The target is a PIN domain-containing protein from Nostocales, possibly one domain of a longer chain: MPSALLDACVLFPMYLRDTLLSTAEAGLYVPYWSQNILDEAMSNLILKGKVSVEQAQNLQQTLKAAFPEAMVTVLAELEAVMTNNPKDRHVLAAAVMAKASIIVTHNLTDFDANALTPWEIKAF

The starting binder is a nanobody, numbered sequentially along its chain: QVQLVESGGGLVQAGGSLRLSCAASGSTLSRYLNGWYRQAPGKQRELVAAILHYGEIRYADSVKGRFTLSRDNAKNTVYLQMNSLKPEDTAVYYCNVFRANNYWGQGTQVTVSS

Computed backbone of the complex, before any changes:
């Protein structure tokens, strides 16, 4: 069963998030995220006016409760050695910590092949 | 846990300026959403300005061009420079940080007189 690290940008839109998580609940893949990824997704929802701060907190709690094994702790030392776009190094590091072979993201250019190949990770 | 301390509020005449400060402890602000909200008596708390970790800033339409949000990462402090103040800006101003949880300061009163 494939393991995938979900980037904040695919968790931000409700439609895409619901589709990805329904697929995971059906047992078709194993999802992972870090606290930083959840914070980034929720912060974007707040900034874009899609949810209140309280609604974002509730959504985050709901995601954690529904997928308690999805949370990955990211080592700062690992993040520091990533060579992709600096703003997304925490995402690549999370995928490495999770031993995920896939990153699901809209930001493919931020995950260049040279940065991913050493870890045997593909971005989609 | 994150603790937030606001300062810089007070009484000012219309057209005047104030600078609000929000000092954080227990967390590094530069990785998360930092913002200012305000609440006038009998009204809902509303967003004034917020800044993301990569510097994207959003202002409420009512304050654009008059208020400037900035962050000093070395001091772990977010500032709201408020210029050309109007009586309708009168409110309690709250600092907020969204990081795993939702953290609020105690608020600082801003009163703008005619």
């Amino acid at each position: 069963m494939p393991s995938a690290l979900l980037d904040a940008c695919v968790l931000f839109p409700m439609y895409l998030r619901d589709t990805l998580l329904s697929t995971a609940e059906a047992g078709l893949y194993v999802p992972y995220w870090s606290q930083n990824i959840l914070d980034e997704a929720m912060s974007n929802l707040i900034l874009k006016g899609k949810v209140s701060v309280e609604q974002a907190q509730n959504l985050q709690q709901t995601l954690k409760a529904a997928f308690p094994e999805a949370m990955v702790t990211v080592l700062a030392e690992l993040e520091a050695v990533m060579t992709n776009n600096p703003k997304d190094r925490h995402v690549l590091a999370a995928a490495v910590m999770a031993k995920a072979s896939i990153i699901v993201t809209h930001n493919l250019t931020d995950f260049d092949a040279n940065a991913l190949t050493p870890w045997e990770i593909k971005a989609f | 846990q994150v603790q937030l301390v606001e300062s810089g509020g007070g009484l000012v005449q219309a057209g005047g300026s104030l600078r609000l400060s929000c000092a954080a402890s227990g967390s590094t602000l530069s990785r998360y959403l930092n913002g200012w909200y305000r609440q006038a008596p009998g009204k809902q708390r509303e967003l004034v300005a917020a800044i993301l970790h990569y510097g994207e800033i959003r202002y409420a339409d009512s304050v654009k061009g008059r208020f400037t949000l900035s962050r000093d990462n070395a001091k772990n402090t977010v500032y709201l420079q408020m210029n050309s103040l109007k009586p309708e800006d009168t409110a309690v101003y709250y600092c907020n940080v969204f990081r795993a949880n939702n953290y609020w300061g105690q608020g600082t009163q801003v009163t703008v007189s005619s």

The site is mostly helical. Target Met42, Ile46, Leu47, Val53 and Ala56 form a nonpolar patch, bordered by polar residues including Asp39, Glu40, Ser43, Asn44, Gln57 and Gln60. All structures and binding outcomes here are predicted from modeled complexes, not measured. Replacements are always in the binder.

## Mutant 1

Leu52→Ile + Phe98→Pro pushes predicted binding sharply downward. In the starting design, CDR2's Leu52 rests on target Ser43 and Leu47, while CDR3's Phe98 covers Met42, Ile46, Val53, Ala56 and Gln57. The mutant cannot be placed reliably. Losing that broad ring is a plausible cause, though the two changes are not separated.

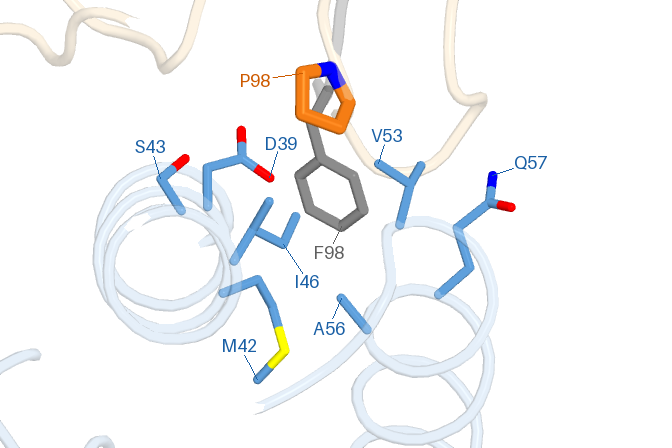
Phe98→Pro beside target Met42, Ile46 and Val53, with the old side chain gray, the new one orange and target residues blue. Throughout, dashed lines are the polar contacts of just the one model drawn; the text goes by what most predictions agree on, which may be fewer bonds.

## Mutant 2

Judged against the current lead, Arg58→Ile + Asn102→Tyr has a far looser predicted hold. CDR2's Arg58 touches target Leu47 and hydrogen-bonds to its backbone, and CDR3's Asn102 meets Val53. Isoleucine cannot donate that bond, and tyrosine adds bulk, but without a dependable pose either could be responsible.

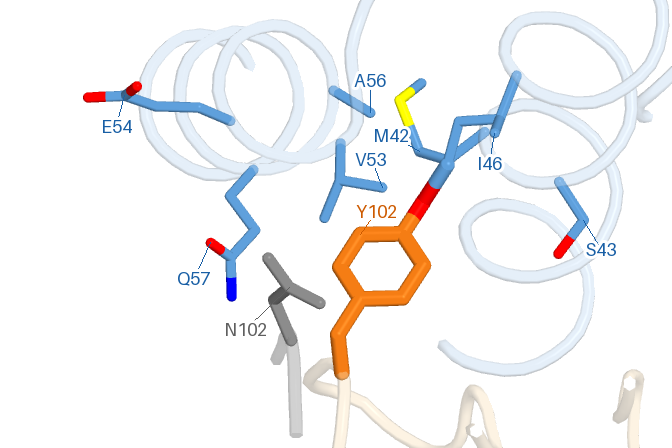
Asn102→Tyr near target Val53, Glu54 and Gln57.

## Mutant 3

The predicted effect of Phe98→Leu is that binding gets much weaker. No convincing complex emerges. Leucine is still hydrophobic, so the patch around target Met42 and Ile46 appears to need the reach and flat face of an aromatic ring.

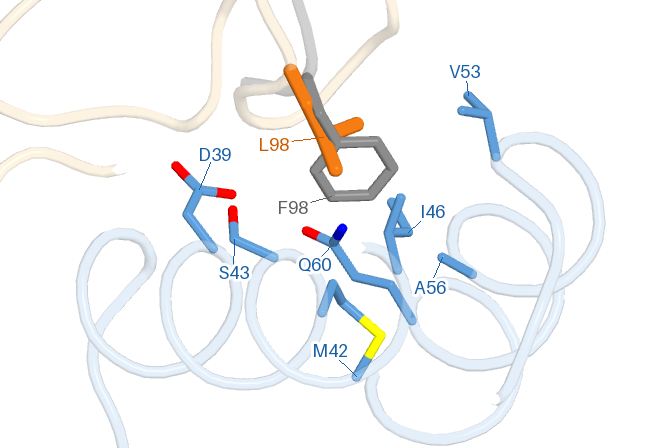
Phe98→Leu among target Met42, Ile46, Val53 and Ala56.

## Mutant 4

Engineered into the current lead, Asn102→Pro tightens modeled binding. Proline keeps the contact with target Val53 and adds Gln57, and the binder's framework Trp104 now reaches Val53 too. A compact nonpolar ring suits that valine and may also steady CDR3. This mutant becomes the lead.

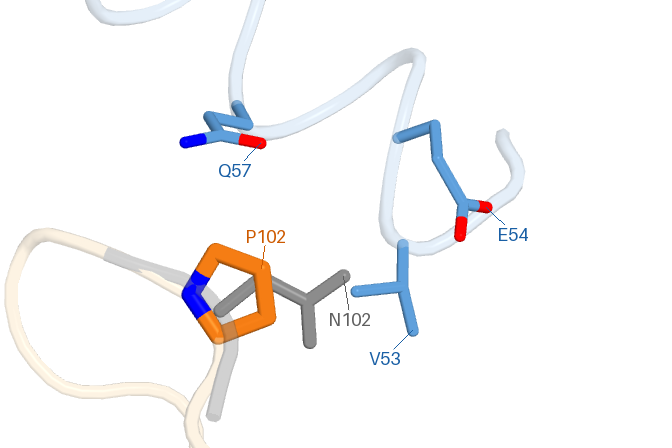
Asn102→Pro beside target Val53, Glu54 and Gln57.

## Mutant 5

Leu33→Ser + Arg58→Trp sends predicted binding steeply down. CDR1's Leu33 lies against target Ser43, Ile46 and Leu47. Serine offers little nonpolar cover there, and tryptophan may be unable to reproduce Arg58's bond to the Leu47 backbone. The binder's placement is too uncertain to tell which matters.

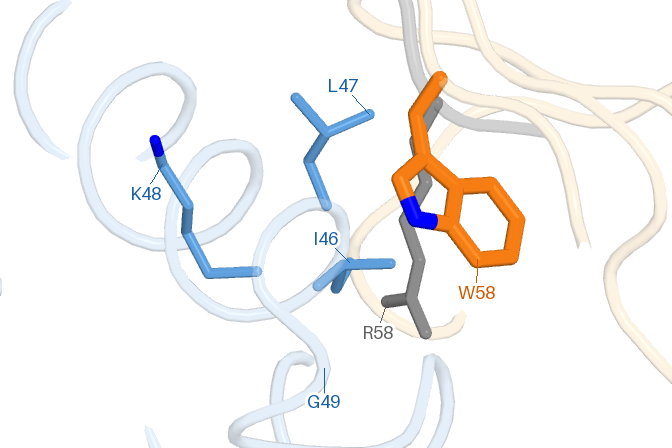
Arg58→Trp near target Leu47 and Lys48, with the mutant overlaid on the lead's pose.

## Mutant 6

Compared with the lead, Ala100→Gly has a predicted hold that is neither firmer nor looser. This CDR3 residue loses its contact with target Gln35 and its backbone hydrogen bond to Gln60, but keeps the one to Asp39. The methyl group seems dispensable. The lead retains alanine.

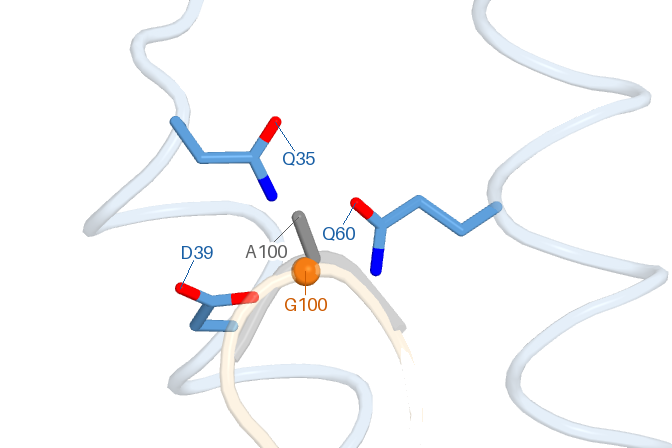
Ala100→Gly beside target Gln35, Asp39 and Gln60.

## Mutant 7

With Tyr54→Asn + Pro102→Arg, binding is expected to get much weaker. CDR2's Tyr54 leans on target Lys87 and hydrogen-bonds to its backbone, while Pro102 sits against Val53 and Gln57. A long, charged arginine may suit the valine poorly, but the mutant has no trustworthy pose in which to check.

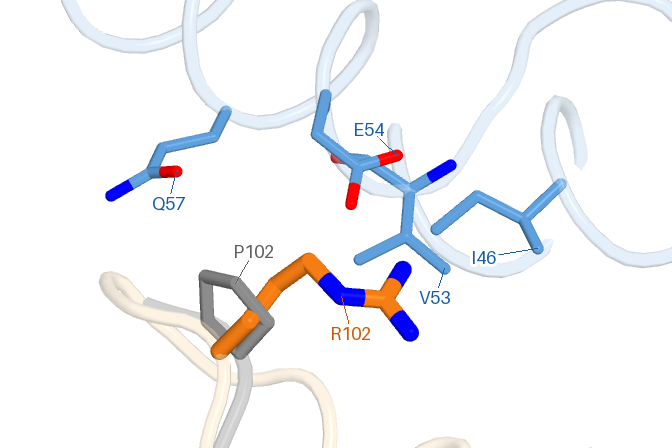
Pro102→Arg near target Val53 and Gln57, with the mutant overlaid on the lead's pose.

## Mutant 8

Introducing Tyr32→His + Phe98→Tyr tightens predicted binding. CDR1's Tyr32 only grazes target Asp39 in the lead, and histidine makes no steady contact. Tyr98 keeps a ring on Met42, Ile46 and Ala56, trading contact with Val53 and Gln57 for a hydrogen bond to Gln60. Binder His53 also gains a hydrogen bond to target Glu40. Neither replacement can be credited alone, and both are carried forward.

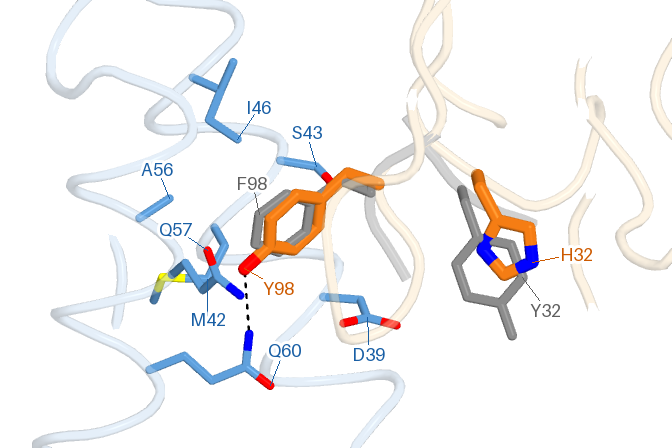
Phe98→Tyr + Tyr32→His with target Asp39, Met42, Ile46 and Gln60.

## Mutant 9

Leu52→Asn + Tyr54→Glu pushes computed binding upward. Asn52 gives up leucine's contact with target Ser43, stays against Leu47 and hydrogen-bonds to Asn44, as suits a small amide at the patch's polar edge. Binder Glu54 merely brushes target Lys87, losing tyrosine's hydrogen bond, and binder His53 loses its bond to Glu40. The new Asn44 bond may outweigh these losses, though its effect is not isolated. Both replacements join the lead.

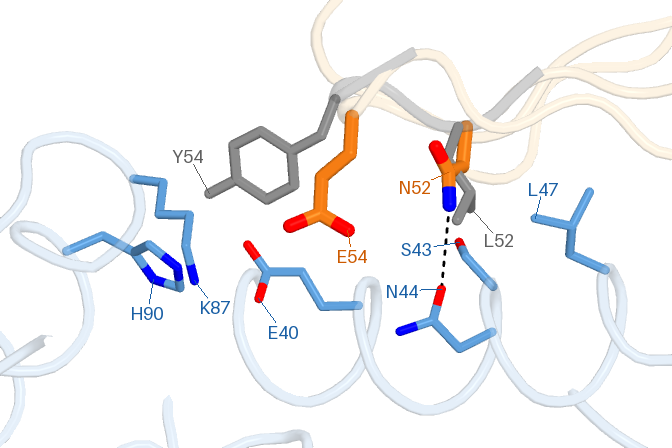
Leu52→Asn + Tyr54→Glu near target Asn44, Leu47 and Lys87.

## Mutant 10

Judged against the current lead, Ile57→Met + Tyr98→Phe has about the same predicted hold. Either residue at CDR2 position 57 scarcely reaches target Leu47. Phe98 covers the same nonpolar patch as tyrosine, touching Gln57 instead of bonding to Gln60, which suggests that the ring matters more than the hydroxyl. The lead stands.

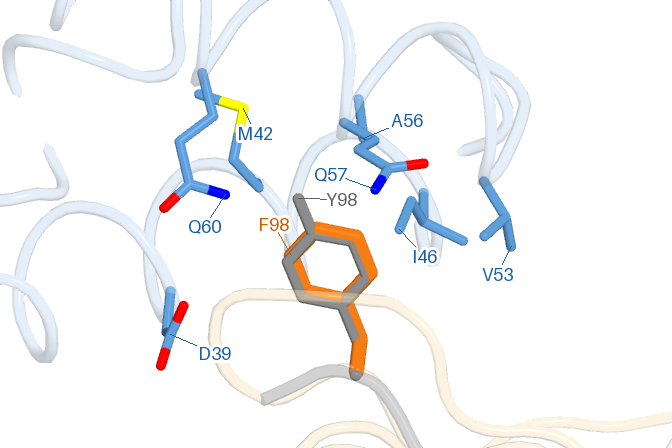
Tyr98→Phe among target Met42, Ile46, Gln57 and Gln60.

## Mutant 11

The expected effect of His32→Tyr + Ala100→Ser is little change in binding. Both rings at position 32 just skim target Asp39. Serine preserves alanine's contact with Gln35 and its backbone bonds to Asp39 and Gln60, consistent with a position that works through its main chain. Neither replacement is kept.

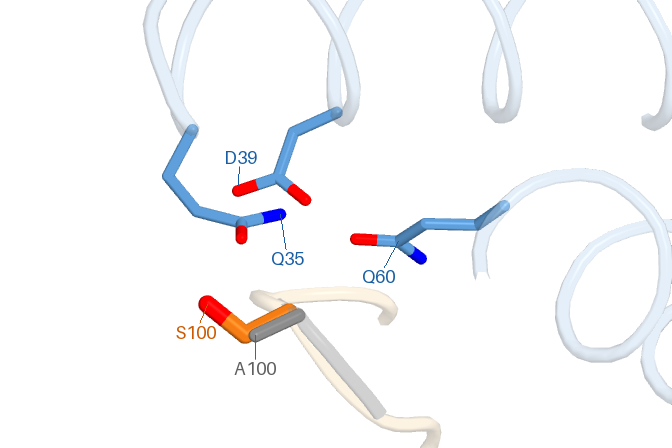
Ala100→Ser beside target Gln35, Asp39 and Gln60.

## Mutant 12

Built into the lead, Arg58→Tyr + Tyr98→Phe loosens modeled binding. Tyr58 still touches target Leu47 but no longer bonds to its backbone, and Phe98 again exchanges the Gln60 bond for contact with Gln57. Since Tyr98→Phe is tolerated in mutant 10, losing the arginine is the likelier cause.

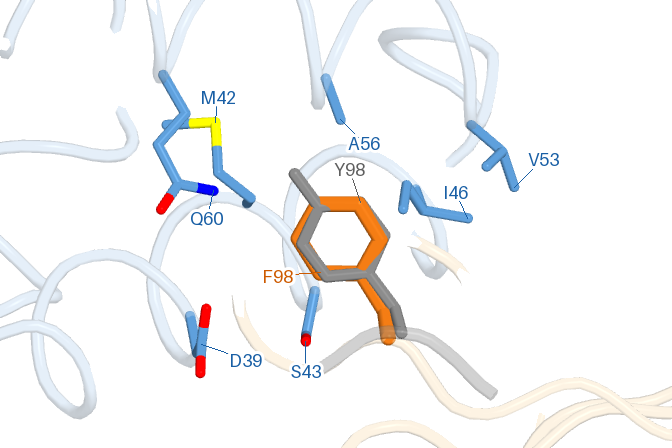
Tyr98→Phe with target Met42, Ile46, Val53 and Gln60.

## Mutant 13

Leu33→Phe moves predicted binding up. Phenylalanine meets the same target residues as leucine, Ser43, Ile46 and Leu47, and probably fills the space over them better. Nearby, binder Arg31 gains a salt bridge to target Glu40, while binder His32 and Asn52 settle against Asp39 and Ser43, respectively. Binder Tyr98 loses its Val53 contact and Gln60 bond. This is the new lead.

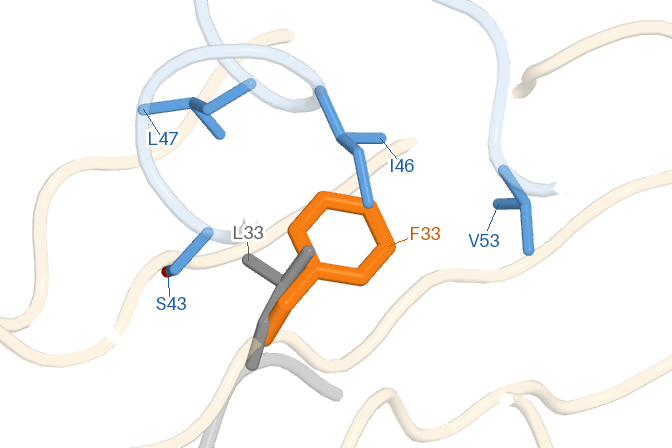
Leu33→Phe against target Ser43, Ile46 and Leu47.

## Mutant 14

Against the current lead, Asn52→Arg + Ala100→Ser has a much looser predicted hold. Arg52 touches target Ser43, Asn44 and Leu47, but bonds to Ser43 in place of Asn44. Binder Arg31 loses its salt bridge, His32 its Asp39 contact and His53 its backbone bond to Ser43, although Tyr98 regains Val53 and the Gln60 bond. Ser100 keeps alanine's contacts and is tolerated in mutant 11, so the long arginine probably unsettles this edge.

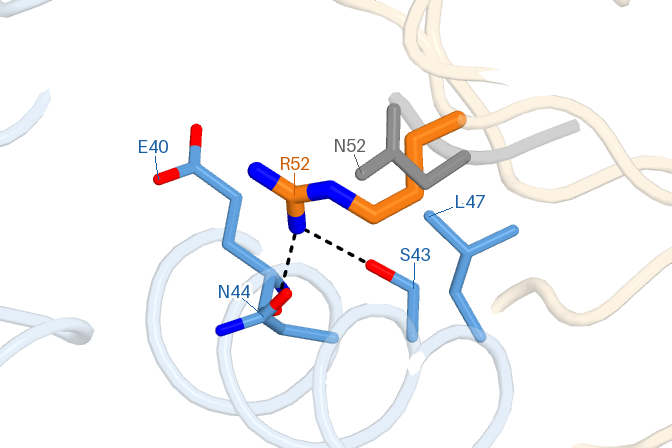
Asn52→Arg beside target Glu40, Ser43, Asn44 and Leu47.

## Mutant 15

With Asn52→Ile, binding is expected to get weaker. Isoleucine still rests on target Ser43 and Leu47 but cannot hydrogen-bond to Asn44. The same interactions of binder Arg31, His32 and His53 disappear, while Tyr98 recovers its Gln60 bond. This single replacement supports the inference that asparagine's small polar group helps seat CDR1 and CDR2.

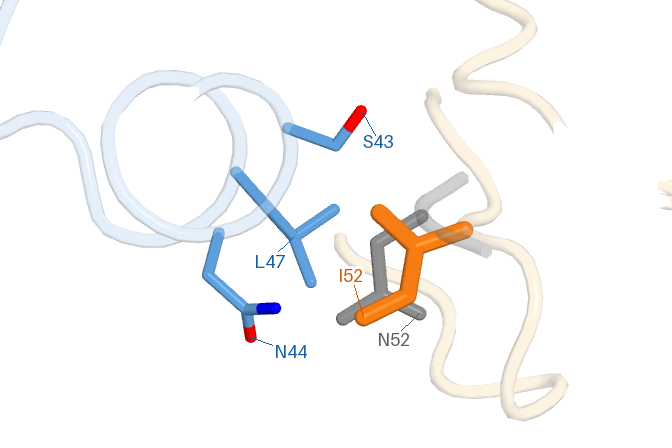
Asn52→Ile beside target Ser43, Asn44 and Leu47.

## Mutant 16

Placed in the lead, Phe33→Trp greatly loosens predicted binding. Tryptophan still contacts target Ser43, Ile46 and Leu47, but the binder's framework Tyr37 and Trp104 both leave Val53. Binder Arg31 picks up target Lys87, and Tyr98 swaps packing against Gln60 for a hydrogen bond. The larger ring seems to lever the framework off the target.

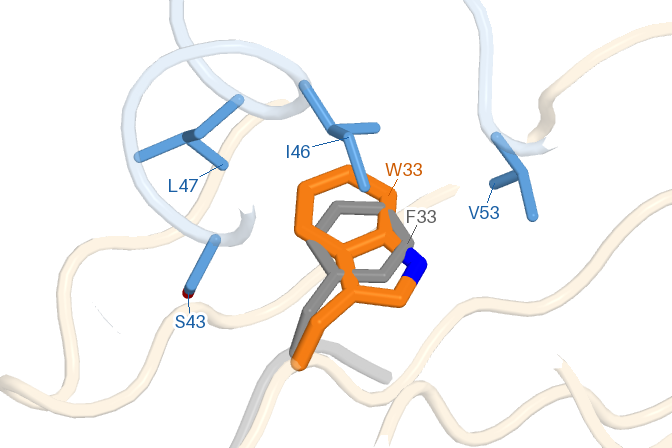
Phe33→Trp with target Ser43, Ile46, Leu47 and Val53.

## What this target wants

The best design overall is mutant 13, which carries Tyr32→His + Leu33→Phe + Leu52→Asn + Tyr54→Glu + Phe98→Tyr + Asn102→Pro. It is predicted to bind far better than the start, through a confidently modeled interface.

Its sequence is: QVQLVESGGGLVQAGGSLRLSCAASGSTLSRHFNGWYRQAPGKQRELVAAINHEGEIRYADSVKGRFTLSRDNAKNTVYLQMNSLKPEDTAVYYCNVYRANPYWGQGTQVTVSS

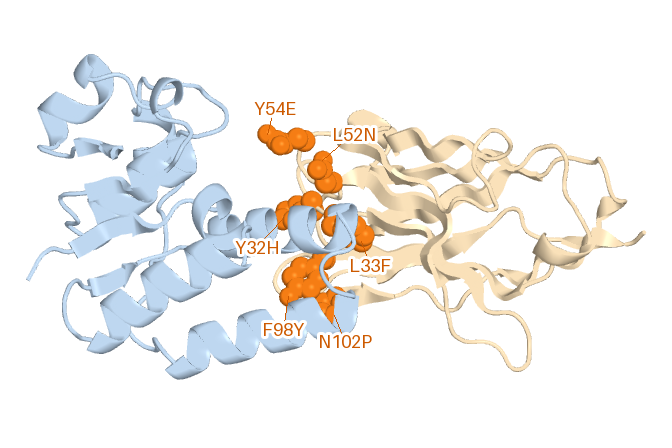
The final complex, with the target pale blue, the binder pale orange and side chains that differ from the start as orange spheres.

The predictions favor aromatic cover of the target's nonpolar patch: tyrosine or phenylalanine at binder position 98 over Met42, Ile46 and Ala56, and phenylalanine at 33 over Ile46 and Leu47. They favor proline at 102, which joins binder Tyr37 and Trp104 around target Val53.

At the polar edge, they favor binder Asn52 bonding to target Asn44 and, less directly, Arg58 bonding to the Leu47 backbone. Binder position 100 accepts alanine, glycine or serine, each offering its backbone to target Asp39. Positions 32 and 57 appear tolerant of the few substitutions tried.

The predictions argue against leucine at 98, tryptophan at 33 and isoleucine at 52. Proline at 98, serine at 33, arginine at 52, tyrosine or arginine at 102 and replacements of Arg58 also look risky, though each appears only alongside another change.